User: The target is the Asp23/Gls24 family envelope stress response protein from Mycobacteriaceae.

Target sequence: MAEIGPDVDPGERGRLTVRNRAVERITEAAALHAPGVHRHGSGLGRLAGRELPRIDVDVAGDRVRADVEVAVEWGRPLADTAAAVRREITDALTHHGGLVVDGVRVHVAAVIPPSAQPQRSVT

Starting minibinder: MLISIEQDEDGRWRVFDRDRGEEPLGANPDPTNAHRQALEKLVETYDPRVVRSLLPHFPEAVRRYARERHGLEAP

The two are predicted to dock like this:
């Protein structure tokens, strides 16, 4: 009967997967915290690549790079929203993730009509 | 939507026409300048009603520029 040796540690590979998934969750939550960012393409859109926010992180040691695609509500200046997303992600990964953020790329991939839900009040 | 925008890892802004390929309509470290560049190309390419519909997504300085230089106001 084959023995499972300690030379190859499945726990270490599982640890890396859990860490990346935790970083993805932090990044997603930060993106959704930015004003005007909404979930888009809910359900089983993964195969079609349509679910937003789309989070892609590369974690190496204590460093991270993030590539984020978001959906934003109609009528907001896109640059203001993208800058807010970048700021939220950088702050969250630094403070909650304990990571050095090497880079954040933000792409506004979709603009969705305002829902019946109220938008944030001006001024 | 006709346009999309990204800010790359270095903070540089690019504005794209989603229907017209991979070259940005505008690219600049300053988002106002990137959008102004894009606006000029959109005005050359599209009906004013189309361009006007995009203006709520532009920085305020570019909306003012559009009004002053092209007579375009957001709806």
């Amino acid at each position: 009967m084959a023995e499972i040796g300690p030379d190859v540690d499945p726990g270490e590979r599982g640890r890396l997967t859990v860490r990346n998934r935790a970083v993805e969750r932090i990044t997603e939550a930060a993106a959704l915290h930015a004003p005007g960012v909404h979930r888009h393409g809910s359900g089983l859109g993964r195969l079609a690549g349509r679910e937003l926010p789309r989070i892609d992180v590369d974690v190496a040691g204590d460093r991270v790079r993030a590539d984020v695609e978001v959906a934003v509500e109609w009528g907001r200046p896109l640059a203001d929203t993208a800058a807010a997303v970048r700021r939220e992600i950088t702050d969250a990964l630094t403070h909650h993730g304990g990571l050095v953020v090497d880079g954040v790329r933000v792409h506004v991939a979709a603009v969705i009509p305002p829902s019946a839900q109220p938008q944030r009040s001006v001024t | 939507m006709l346009i999309s925008i990204e800010q790359d890892e270095d903070g540089r802004w690019r504005v794209f026409d989603r229907d017209r390929g991979e070259e940005p309509l505008g690219a600049n470290p300053d988002p106002t300048n990137a959008h102004r560049q894009a606006l000029e190309k959109l005005v050359e390419t599209y009906d004013p009603r189309v361009v006007r519909s995009l203006l709520p997504h532009f920085p305020e300085a570019v909306r003012r520029y559009a009004r002053e230089r092209h007579g375009l106001e957001a709806p």

All structures and outcomes here come from computed predictions, not measurements.

Assess whether the P56Q+R63M variant is likely to gain or lose affinity for the target.

Model: It is predicted to lose affinity, so the starting design remains the incumbent. Binder P56, in helix 2, rests against target G75, while binder R63, in helix 3, makes no lasting contact. The variant cannot be placed reliably on the target, and neither edit can be blamed alone.

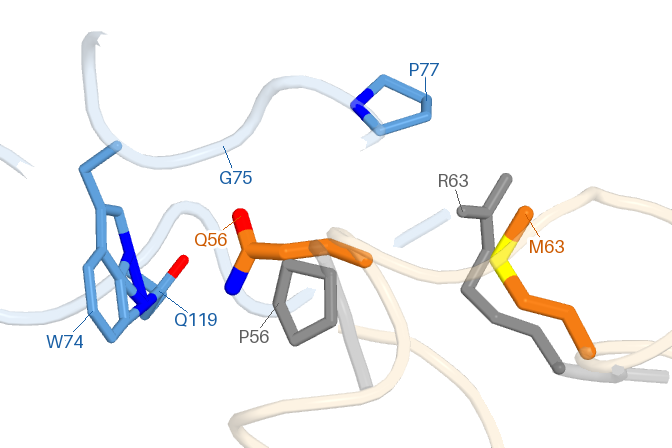
P56Q+R63M near target W74, G75 and P77, with old side chains gray, new ones orange and target residues blue. Only one of the repeated predictions is pictured each time, with dashes for its possible hydrogen bonds; only those that persist from model to model count as bonds in the text.

User: Does S4H+H57L confer improved recognition of the target?

Model: No, predicted recognition worsens sharply, leaving no dependable binding mode. Binder S4, in strand 1, touches target H107. Binder H57, in helix 2, lies against target W74, G75 and L78 and hydrogen-bonds to the backbones of R76 and L78. Leucine's side chain cannot make the R76 bond, which may matter, as may the added bulk at position 4.

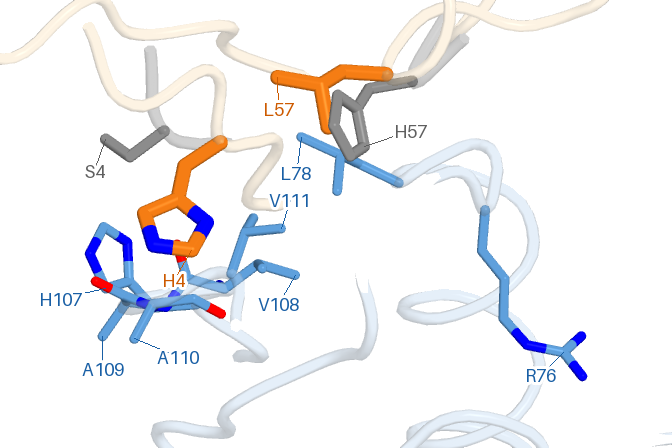
S4H+H57L overlaid on the incumbent's pose, near target R76, L78 and H107.

User: Does D10M+H35N make this a better binder?

Model: No, it is predicted to be a far worse one, with uncertain placement. Binder D10, in a loop, only grazes target R86, and binder H35, in helix 1, just reaches target A79. Such faint contacts do not explain so large a loss.

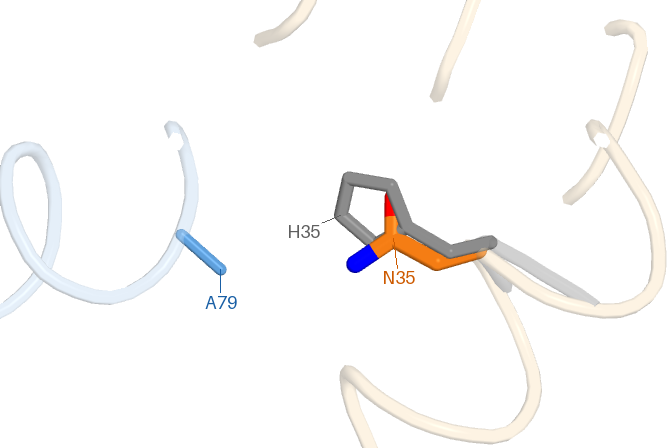
H35N overlaid on the incumbent's pose, beside target A79.

User: Is D8Y+R18K likely to gain or lose affinity?

Model: It is expected to lose a great deal, and no clear docking emerges. Binder D8, in strand 1, hydrogen-bonds through its backbone to target R86, while binder loop residue R18 brushes target A109. Replacing a small acid with a bulky ring near an arginine may be costly, but the edits are not separated here.

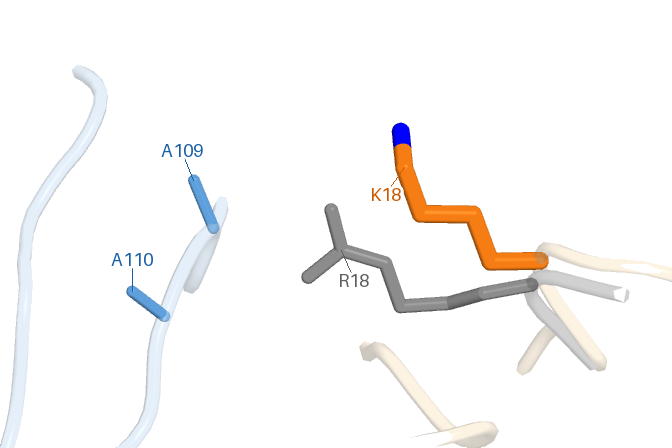
R18K overlaid on the incumbent's pose, beside target A109 and A110.

User: Does E6D+H57Y improve recognition?

Model: No, modelled recognition is much worse, with no trustworthy arrangement of the complex. Binder E6, in strand 1, lies against target R105 and H107 and forms a salt bridge with R105. Aspartate may be too short to cover them, and tyrosine may be too large for the niche binder H57 occupies beside the target's W74 loop.

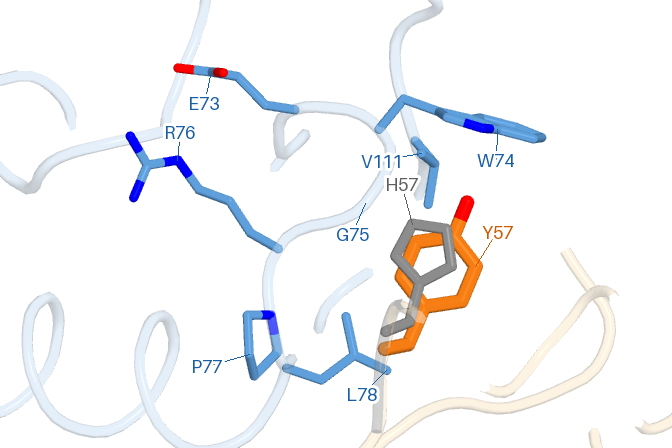
H57Y beside target W74, G75, R76 and L78.

User: Does Q7K+H35Y make a better binder?

Model: No, a far worse one in the prediction, which leaves its position unresolved. Binder Q7, in strand 1, pairs its backbone with target V106 and leans on target R86. Lysine could be repelled by that arginine, though the larger ring at binder position 35, near target A79, could also contribute.

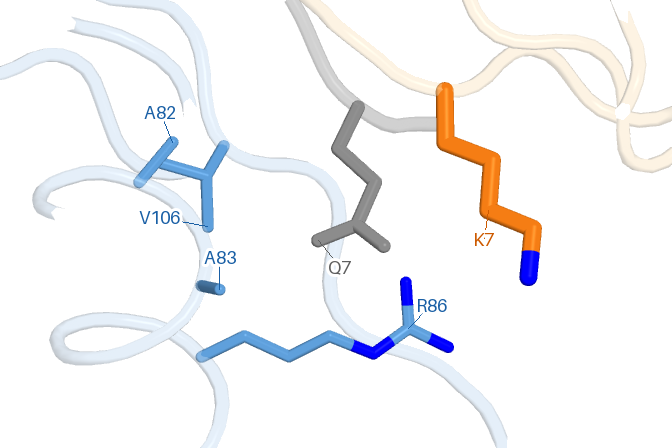
Q7K overlaid on the incumbent's pose, near target A82, A83, R86 and V106.

User: Assess whether Q7P+W13F is likely to gain or lose affinity.

Model: A large loss is predicted, with no reliable fit. Proline lacks the backbone NH and suits strands poorly, so it probably disrupts pairing with target V106. Binder W13, in strand 2, covers target helix residues A79 and A82, and phenylalanine offers them less surface. Either edit could be responsible.

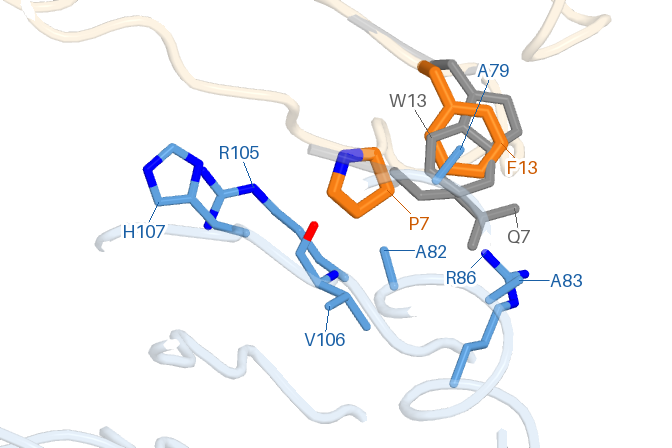
Q7P+W13F near target A79, A82, R86 and V106.

User: Does E6I confer improved recognition?

Model: Yes, predicted recognition improves, and E6I enters the incumbent. Binder I6 gives up the salt bridge to target R105 but still lies against R105 and H107. Binder D8 now forms a salt bridge with R105, while binder R14 sits near that like charge. Isoleucine favors strands and plausibly fits the arginine's nonpolar stem and the histidine ring better.

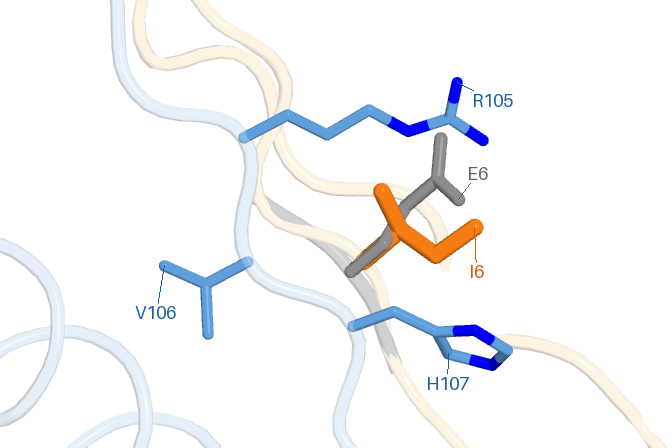
E6I beside target R105, V106 and H107.

User: Does E9R make this incumbent a better binder?

Model: No, it is computed to be far worse, with no settled position, and the edit is dropped. Binder loop residue E9 forms a salt bridge with target R65, touches G103 and R105, and bonds through its backbone to R86. Reversing the charge removes that bridge, which this particular incumbent may depend on.

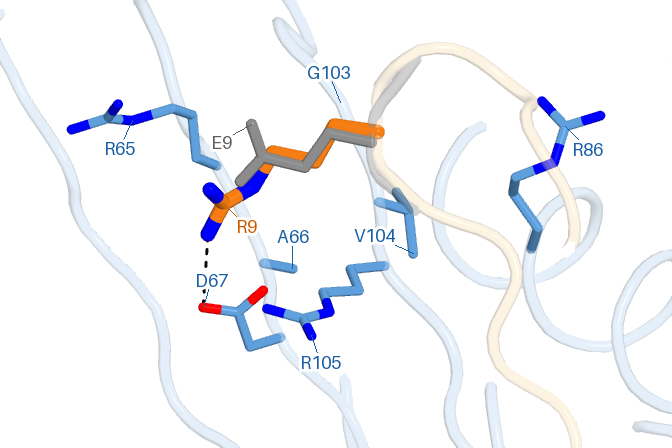
E9R among target R65, R86, G103 and R105.

User: Is P56V+H57N likely to gain or lose affinity?

Model: It is predicted to gain affinity, and both edits join E6I in the incumbent. Binder P56 only skims target G75, R76 and P77, whereas V56 sits against target W74. Binder N57 loses histidine's contact with target W74 and G75, but still touches L78 and keeps the hydrogen bonds to the R76 and L78 backbones. Valine may supply nonpolar contact while asparagine preserves the polar ones, though neither is tested alone.

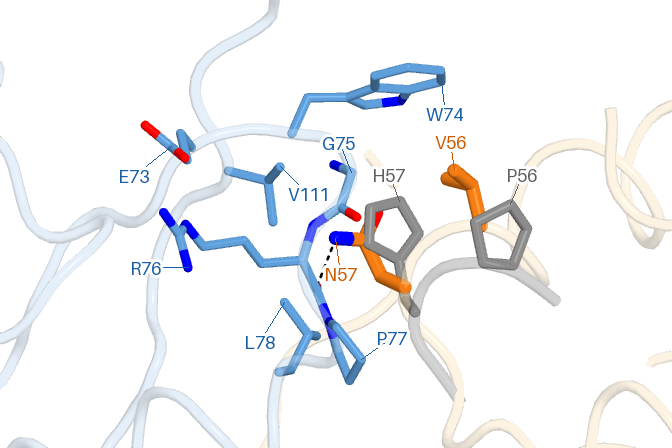
P56V+H57N beside target W74, G75, R76, P77 and L78.

User: Does M1L+Q7P improve recognition?

Model: No, predicted recognition falls steeply, and the binding mode becomes uncertain. Binder M1, at the chain's start, touches target V111, and leucine's own effect there is unknown. Both variants containing Q7P fare badly, consistent with proline disturbing the backbone pairing with target V106.

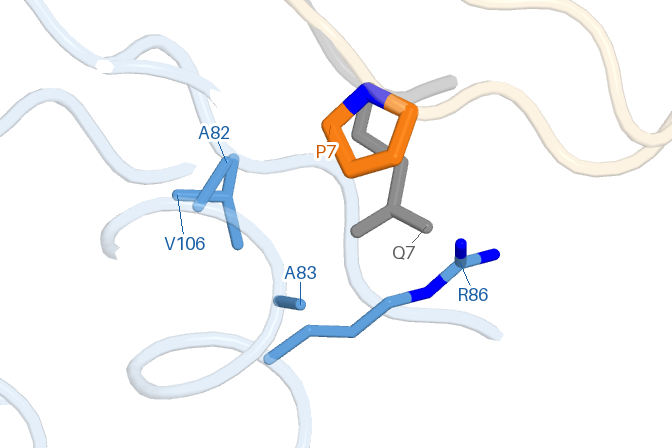
Q7P near target A82, A83, R86 and V106.

User: Does I5F make a better binder?

Model: No, it is expected to be a much worse one, without a credible docked position. Binder I5, in strand 1, nestles among target L78, A79 and V108 and pairs its backbone with V108. Phenylalanine is also hydrophobic, so the likely problem is shape: its ring may crowd the site and push the strands apart.

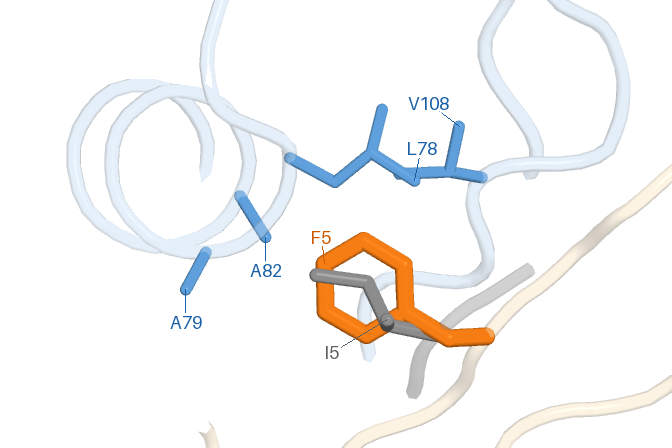
I5F among target L78, A79, A82 and V108.

User: Assess whether E9R+R63W is likely to gain or lose affinity.

Model: A gain is predicted, and both edits carry forward. Binder R9 loses the salt bridge and sits near the like charges of target R65 and R105, yet lies against both and G103, keeping its backbone bond to R86. Binder N57 shifts a hydrogen bond from the backbone of target R76 to that of G75. Binder W63 makes no persistent contact.

These contacts do not explain the gain. E9R alone fares badly on the earlier incumbent, so the difference could involve R63W, the intervening P56V+H57N, or both.

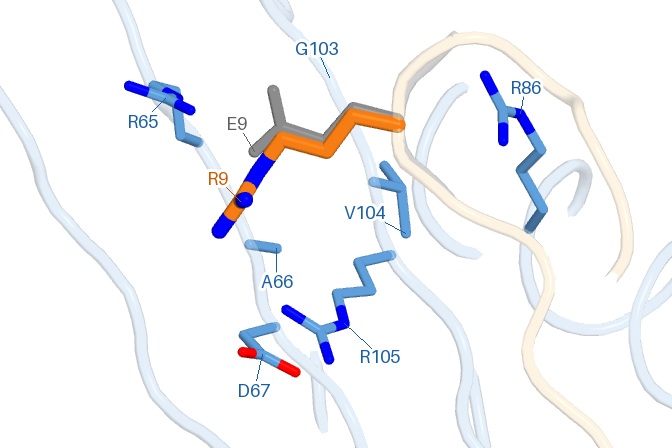
E9R near target R65, R86, G103 and R105.

User: Does R18K confer improved recognition?

Model: No, predicted recognition is about the same, and the incumbent keeps R18. That binder loop residue lightly touches target A109 and A110. Lysine adds a hydrogen bond to the A109 backbone, perhaps worth little because water competes for it.

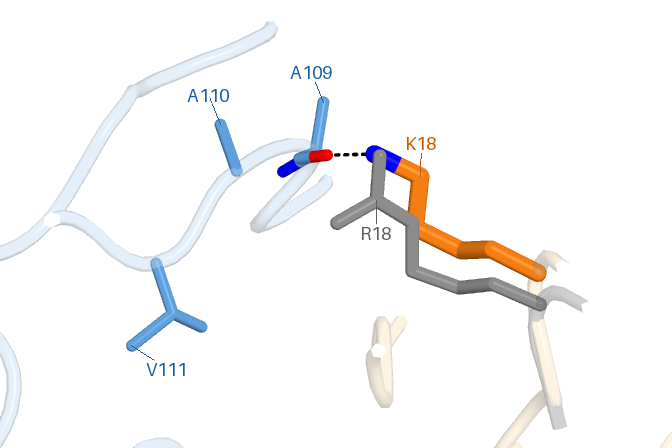
R18K beside target A109, A110 and V111.

User: Does D10S make a better binder?

Model: No, the prediction is a worse one. Binder D10 has only glancing contact with target R86, and serine has no consistent partner. Aspartate may help through longer-range attraction to this arginine-rich surface.

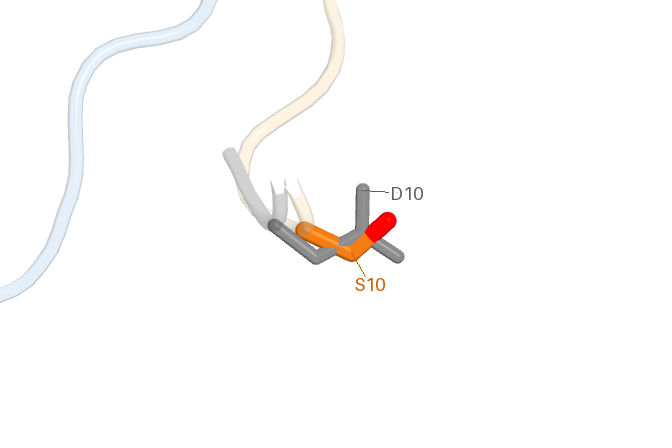
D10S, with no target residue close enough to be drawn.

User: Is I6V+G11N likely to gain or lose affinity?

Model: It is predicted to lose heavily. Binder V6 still touches target R105 and H107. In strand 2, binder N11 hydrogen-bonds to target R86, which glycine scarcely reaches, and binder R14 no longer sits near target R105. These seemingly harmless changes do not explain the loss. Valine's smaller surface or the loss of glycine's backbone freedom might.

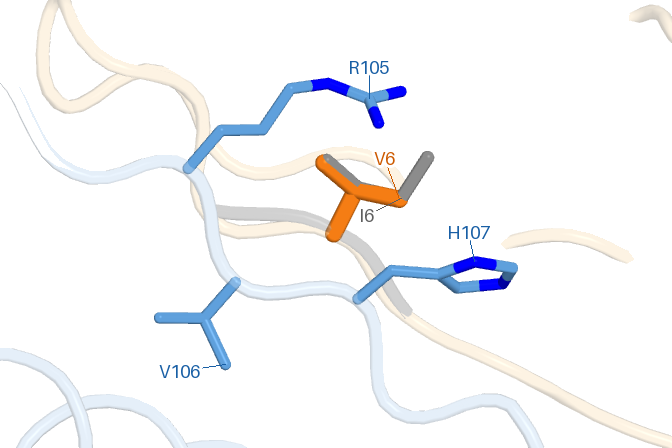
I6V beside target R105, V106 and H107.

User: Which design is best overall, and what does this target want from a binder?

Model: The best carries E6I+E9R+P56V+H57N+R63W. It is predicted to bind far better than the start, with a confidently modelled interface.

Final sequence: MLISIIQDRDGRWRVFDRDRGEEPLGANPDPTNAHRQALEKLVETYDPRVVRSLLVNFPEAVWRYARERHGLEAP

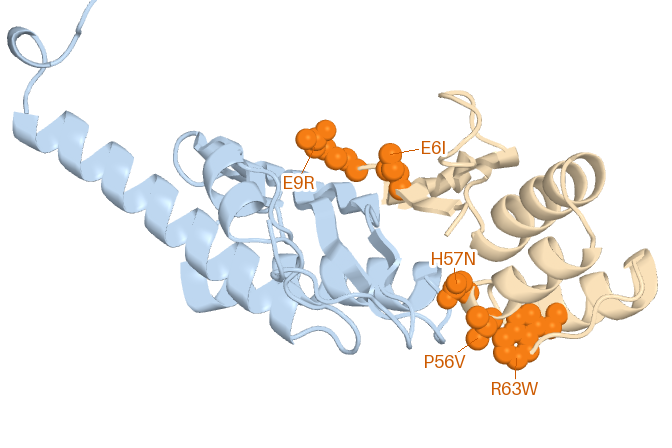
The whole final complex, with the target pale blue, the binder pale orange and side chains that differ from the start as orange spheres.

The predictions favor a binder strand whose positions 5 and 7 pair with the backbones of target V108 and V106. Isoleucine suits binder position 5, against target L78, A79 and V108, and beats glutamate at position 6, across target R105 and H107. The best design also retains Q7 against target R86, W13 over target A79 and A82, and M1 against target W74 and V111.

In binder helix 2, they favor a compact nonpolar side chain at 56, against target W74, together with a small hydrogen-bonding one at 57, facing the target's loop backbone. Aspartate is preferred to serine at binder position 10. Binder R9 is supported only alongside V56, N57 and W63.

They argue against phenylalanine at binder position 5 and, less firmly because the evidence comes from paired edits, against proline or lysine at 7, leucine or tyrosine at 57, and side chains smaller than isoleucine at 6.